Student: A phenylalanine sits on a loop among the helices of this binding site. The target is ribosomal protein L7Ae/L30e/S12e/Gadd45 from Thermohalobacteraceae, possibly just one domain.

Target sequence: MKRIYSMLGLGRKAGFIETGGTACELSIKKKKCNLLIIAINASQNTKDKFMSLCKRYKIKYILFGDKELLGKSTGKESISIIAITDKQFTESLIKKLST

Starting minibinder, 94 residues: MKKKKKLSKKTKKLLKKLKKAFKKAIHALLRLEDSSDNPEAVEEFFSTFEEFSNALEDFIKSAKKSGEAVKKYAKAIIKDLFQILKIAKSALKQ

How do they meet?

Tutor: Every structure and binding verdict here is computed, not measured. That phenylalanine, the target's F16, touches K23, I26 and H27 on the binder's first helix. The same helix sets L30 against target F89, while the binder's third helix meets target L10 and K13.

Student: In round one, how does L30V+E33L+Q83R+I84V affect the bound state?

Tutor: It is predicted to be greatly destabilised, with no reliable pose. L30 lay against target Q88, F89 and S92, E33 formed salt bridges with target R3 and K96, and Q83 and I84 touched target L10. Shorter side chains and a lost charge could both contribute. The starting sequence remains the working design.

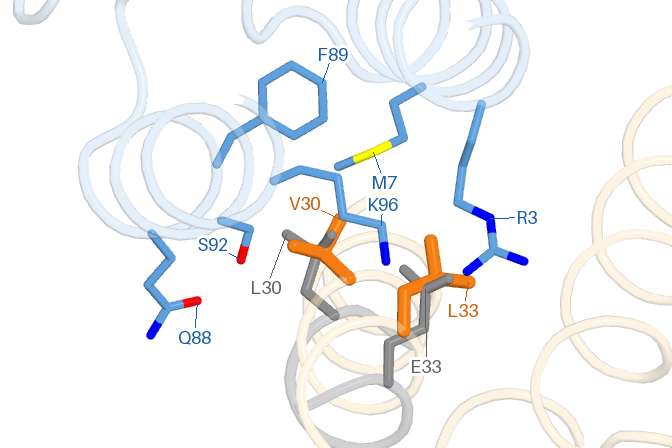
L30V+E33L near target R3, F89 and K96, with old side chains gray, new ones orange and target residues blue. The close-ups each come from a single predicted structure, whose polar contacts are dashed; a bond that most other predictions lack is treated as absent in the text.

Student: Is S90E harmful or helpful?

Tutor: Neither, by prediction. This third-helix serine only grazes target R3, and glutamate forms a salt bridge with it. Exposure to water may make that pairing worth little. S90 stays.

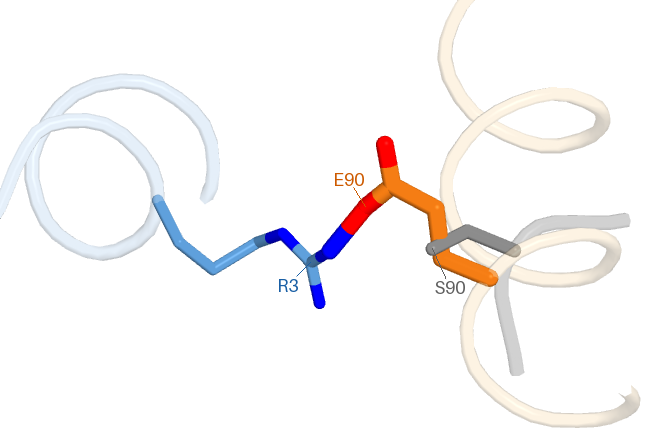
S90E beside target R3.

Student: Rate K23R+I26L+E33Q+S90E: helps, hurts or neutral?

Tutor: Neutral, in the model. R23 keeps the contacts with target A14 and F16, and L26 those with L10 and F16. Q33 trades two salt bridges for a hydrogen bond to target K96, and E90 now only brushes target R3. The changes may be mild or may cancel. None is kept.

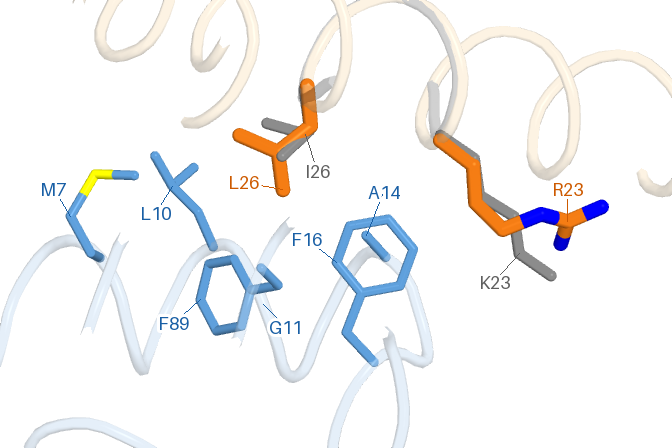
I26L+K23R near target L10, A14 and F16.

Student: Should I prioritize L30E+A76T+S90K?

Tutor: No, predicted binding falls sharply, and no dependable pose emerges. A76 and S90 only skimmed target K13 and R3. I suspect the charge replacing L30 beside target F89, though that is not isolated. The working design stands.

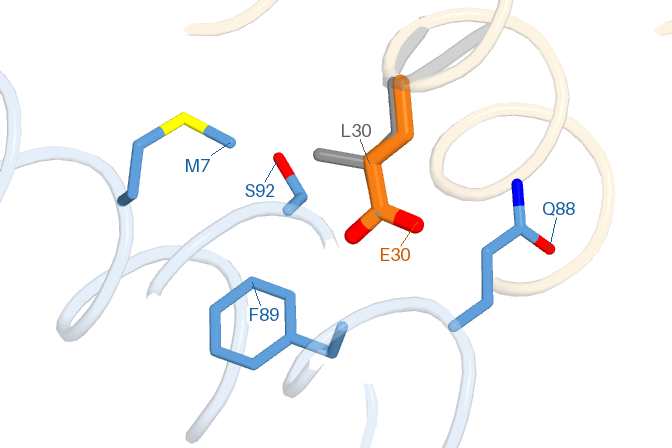
L30E, laid onto the earlier pose, near target M7, Q88, F89 and S92.

Student: What does K23R+A41I+D80A do to the bound state?

Tutor: It is predicted to be stabilised, and this becomes the working design. R23 still lies against target A14 and F16, and adds a hydrogen bond to the A14 backbone. A80 gives up aspartate's salt bridge to target K13, while binder I26 now reaches target F89. Position 41, in the second helix, makes no lasting contact. Removing a charge beside the target's greasy L10 may help, but no mutation earns sole credit.

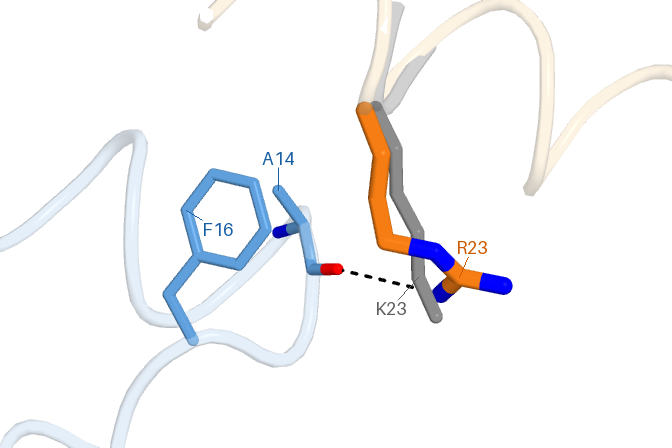
K23R beside target A14 and F16.

Student: Is E50K helpful or harmful?

Tutor: Helpful, the prediction says, so it is carried forward. Neither side chain at this second-helix position steadily touches the target, so contacts don't explain the gain.

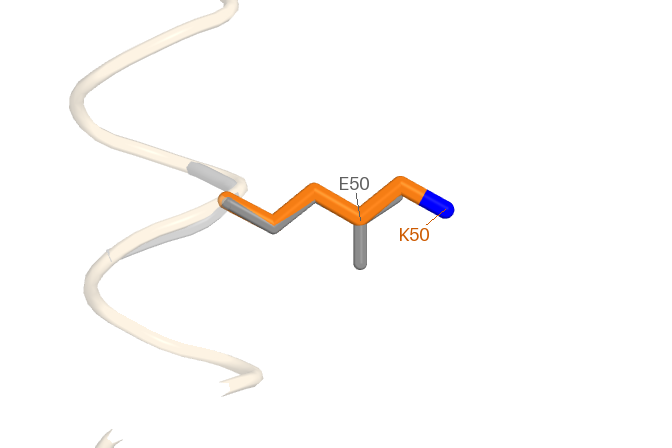
E50K, with no target residue close enough to draw.

Student: How do you rate K3L+I26L+L30E?

Tutor: It hurts badly in the model and is dropped. Binder position 3, in a loop, stays clear of the target, and L26 keeps isoleucine's partners. E30 hydrogen-bonds to target Q88 and S92 but loses leucine's contact with M7. A charge against target F89 may be costly, though three mutations share this result.

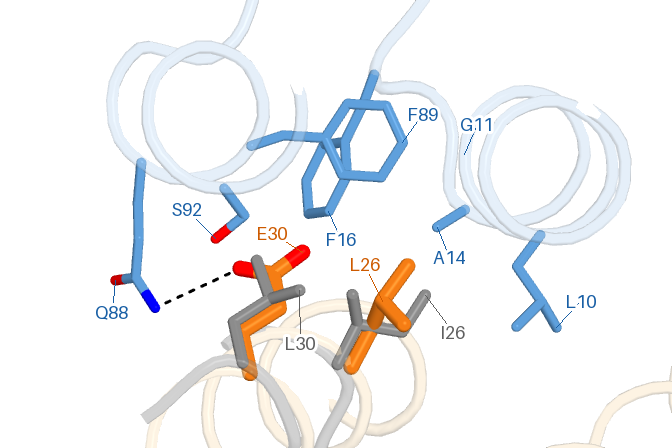
L30E+I26L near target L10, F16, Q88, F89 and S92.

Student: Does A76Q+A80V+Q83N deserve priority?

Tutor: No, predicted binding falls, so we keep the working design. V80 leans on target K13, but Q76 makes no lasting contact and the shorter N83 hardly reaches target L10. Binder I26, I84 and I87 also lose their contacts with target F89, L10 and R3, respectively. The third helix seems to sit less snugly.

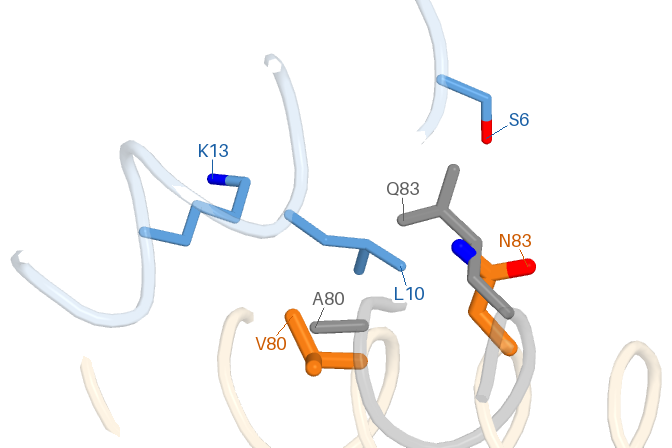
Q83N+A80V near target S6, L10 and K13.

Student: How does the bound state respond to T11A+K19M+I26L+A76E?

Tutor: It is modelled as more stable, giving a new working design. In the first helix, M19 reaches target A14, which lysine did not, while position 11 stays out of contact. L26 holds target L10 and F16 but lets go of F89. E76 turns a glancing contact with target K13 into a salt bridge. The two added contacts are plausible contributors, though neither is tested alone.

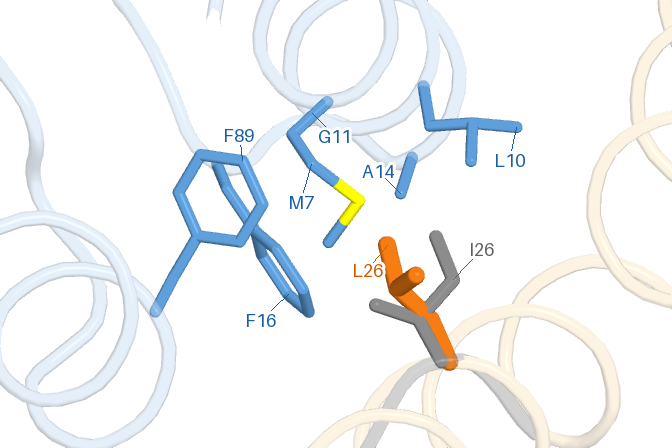
I26L near target L10, F16 and F89.

Student: Harmful or helpful: R23A+E33D+I77P+S90K?

Tutor: Very harmful, by prediction, and not adopted. A23 retains target F16 but loses A14 and its backbone hydrogen bond. D33 keeps both salt bridges, and K90 merely skims target R3. Position 77 has no steady target contact, but proline could disrupt the third helix there.

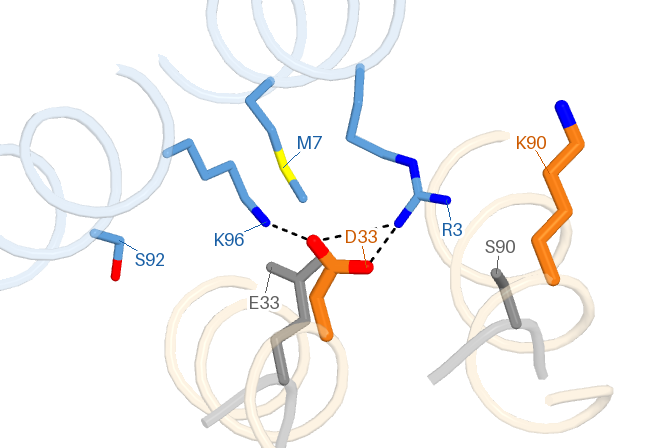
E33D+S90K near target R3, M7 and K96.

Student: What rating does L26E+E33D+Q83L+I87L get?

Tutor: It is predicted to hurt severely, leaving no trustworthy pose, so it is set aside. L26 lay against target L10 and F16, a hydrophobic spot likely to suit glutamate poorly. The other mutations alter partners of target R3, K96 and L10, so the cause is uncertain.

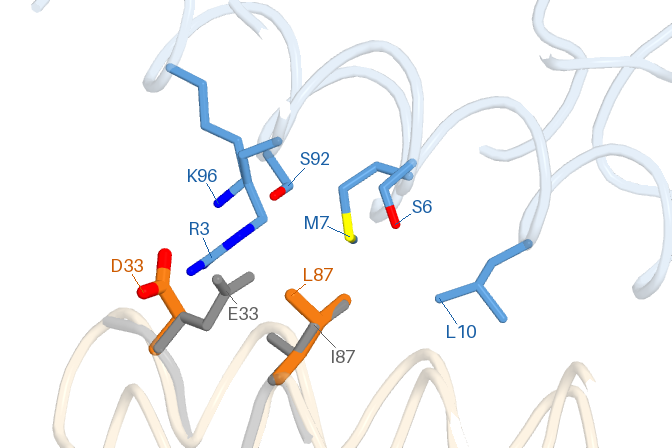
I87L+E33D, laid onto the earlier pose, near target R3, M7 and K96.

Student: Should F22V+H27L+E33D+Q83W be high on my list?

Tutor: No, expected binding drops steeply, and the pose is unresolved. Valine has less reach than F22, which covered target K13 and A14. Leucine cannot make H27's hydrogen bond to target D86, and tryptophan may crowd target L10. With E33 shortened too, blame cannot be assigned. Nothing is kept.

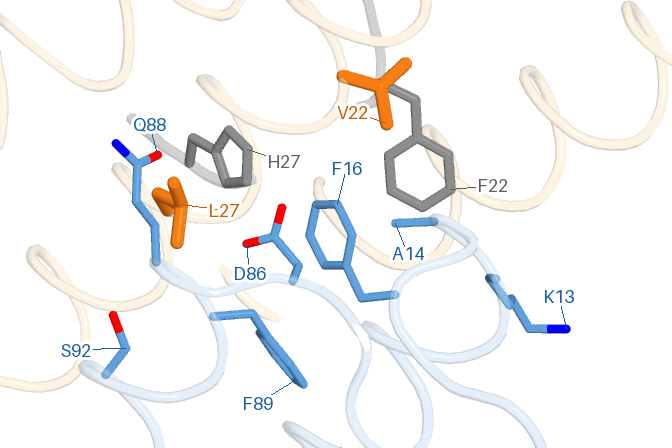
H27L+F22V near target K13, A14, F16 and D86.

Student: What is the impact of K3L alone on the bound state?

Tutor: It is strongly destabilised in the prediction, so K3 stays. Neither residue steadily touches the target, yet the pose shifts. Binder M19 loses target A14, and R23 its hydrogen bond there, while binder E43 pairs with target R3 and L26 reaches F89. Why a loop mutation does this is unclear. It also means round seven's loss cannot be pinned on L30E.

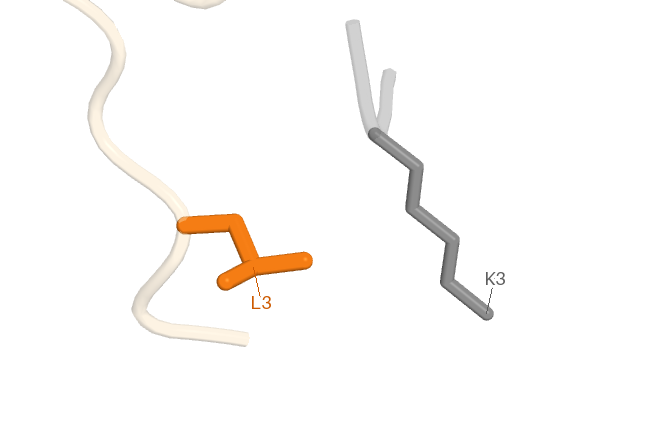
K3L, with the old binder laid onto the new pose and no target residue close enough to draw.

Student: Is F22M+H27Y+L30E+Q83F harmful or helpful?

Tutor: Very harmful, the model suggests, with no credible pose, and it is discarded. The old residues touched target A14, F16, F89 and L10, among others. Larger rings at 27 and 83 may not fit, and position 30 again receives a charge, but these effects cannot be separated.

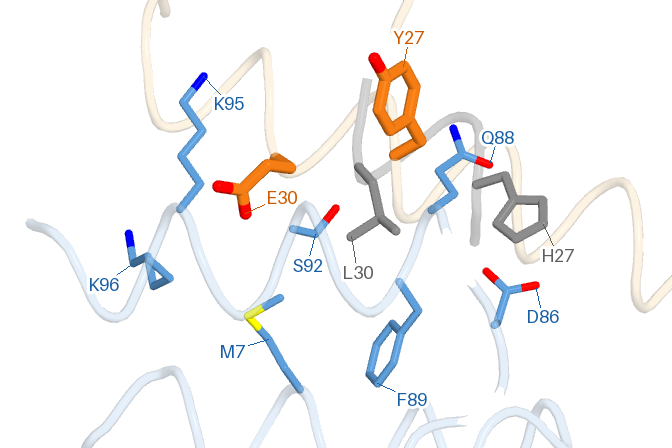
L30E+H27Y near target M7, D86, Q88 and F89.

Student: And your rating for K9P+E68K+L92I?

Tutor: Neutral, as computed. Position 9 in the first helix and 68 and 92 in the third make no lasting target contact before or after, which may be why. The working design is unchanged.

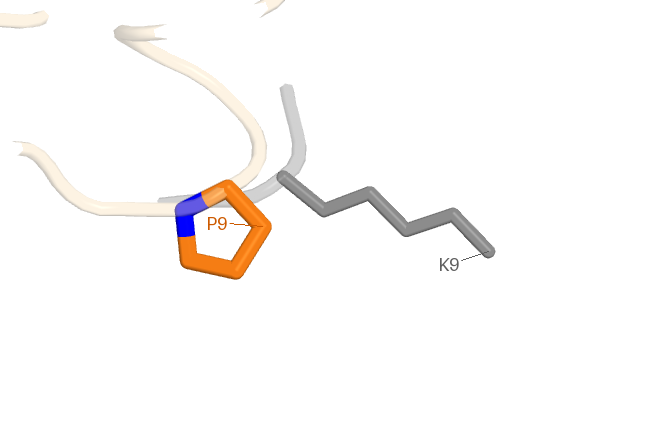
K9P, with no target residue close enough to draw.

Student: Should I prioritize K4Y?

Tutor: There is no particular reason to, since predicted binding is about the same. This loop position stays off the interface with either side chain, and K4 remains.

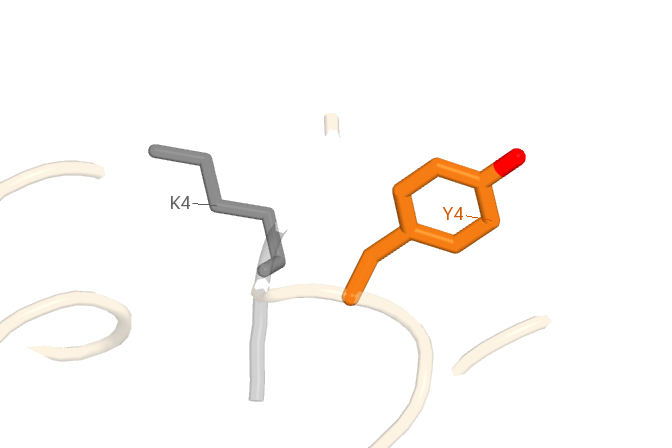
K4Y, with the old binder laid onto the new pose and no target residue close enough to draw.

Student: Which design comes out best?

Tutor: Round nine's, carrying T11A+K19M+K23R+I26L+A41I+E50K+A76E+D80A. Its predicted binding is far better than the start's, and its interface is modelled with confidence.

Final sequence: MKKKKKLSKKAKKLLKKLMKAFRKALHALLRLEDSSDNPEIVEEFFSTFKEFSNALEDFIKSAKKSGEAVKKYAKEIIKALFQILKIAKSALKQ

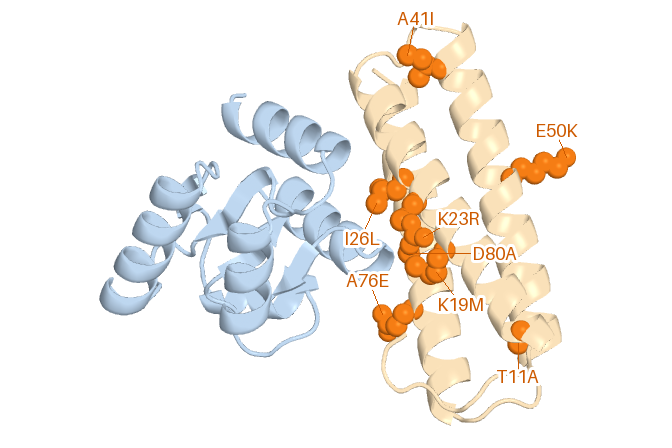
The whole final complex, with the target pale blue, the binder pale orange and side chains that differ from the start as orange spheres.

Student: So what does this target want from a binder?

Tutor: The predictions favor a hydrophobic centre: leucine or isoleucine at binder position 26 against target L10 and F16, L30 against target M7 and F89, and M19 and F22 over target A14. Binder Q83 and I84 cover target L10, I87 meets target R3, and position 80 is small.

Around that centre, they favor R23 bonding to the target's A14 backbone and H27 to its D86. Acidic E33, D34 and E76 meet the target's R3 and K96, K95, and K13, respectively, although an extra salt bridge from position 90 brings no clear gain.

They lean against charge at 26 or 30, replacing F22 or H27, large rings at 83 and proline at 77, all on evidence from combined mutations. Away from the interface, single mutations favor lysine at both 3 and 50, for reasons the contacts leave open.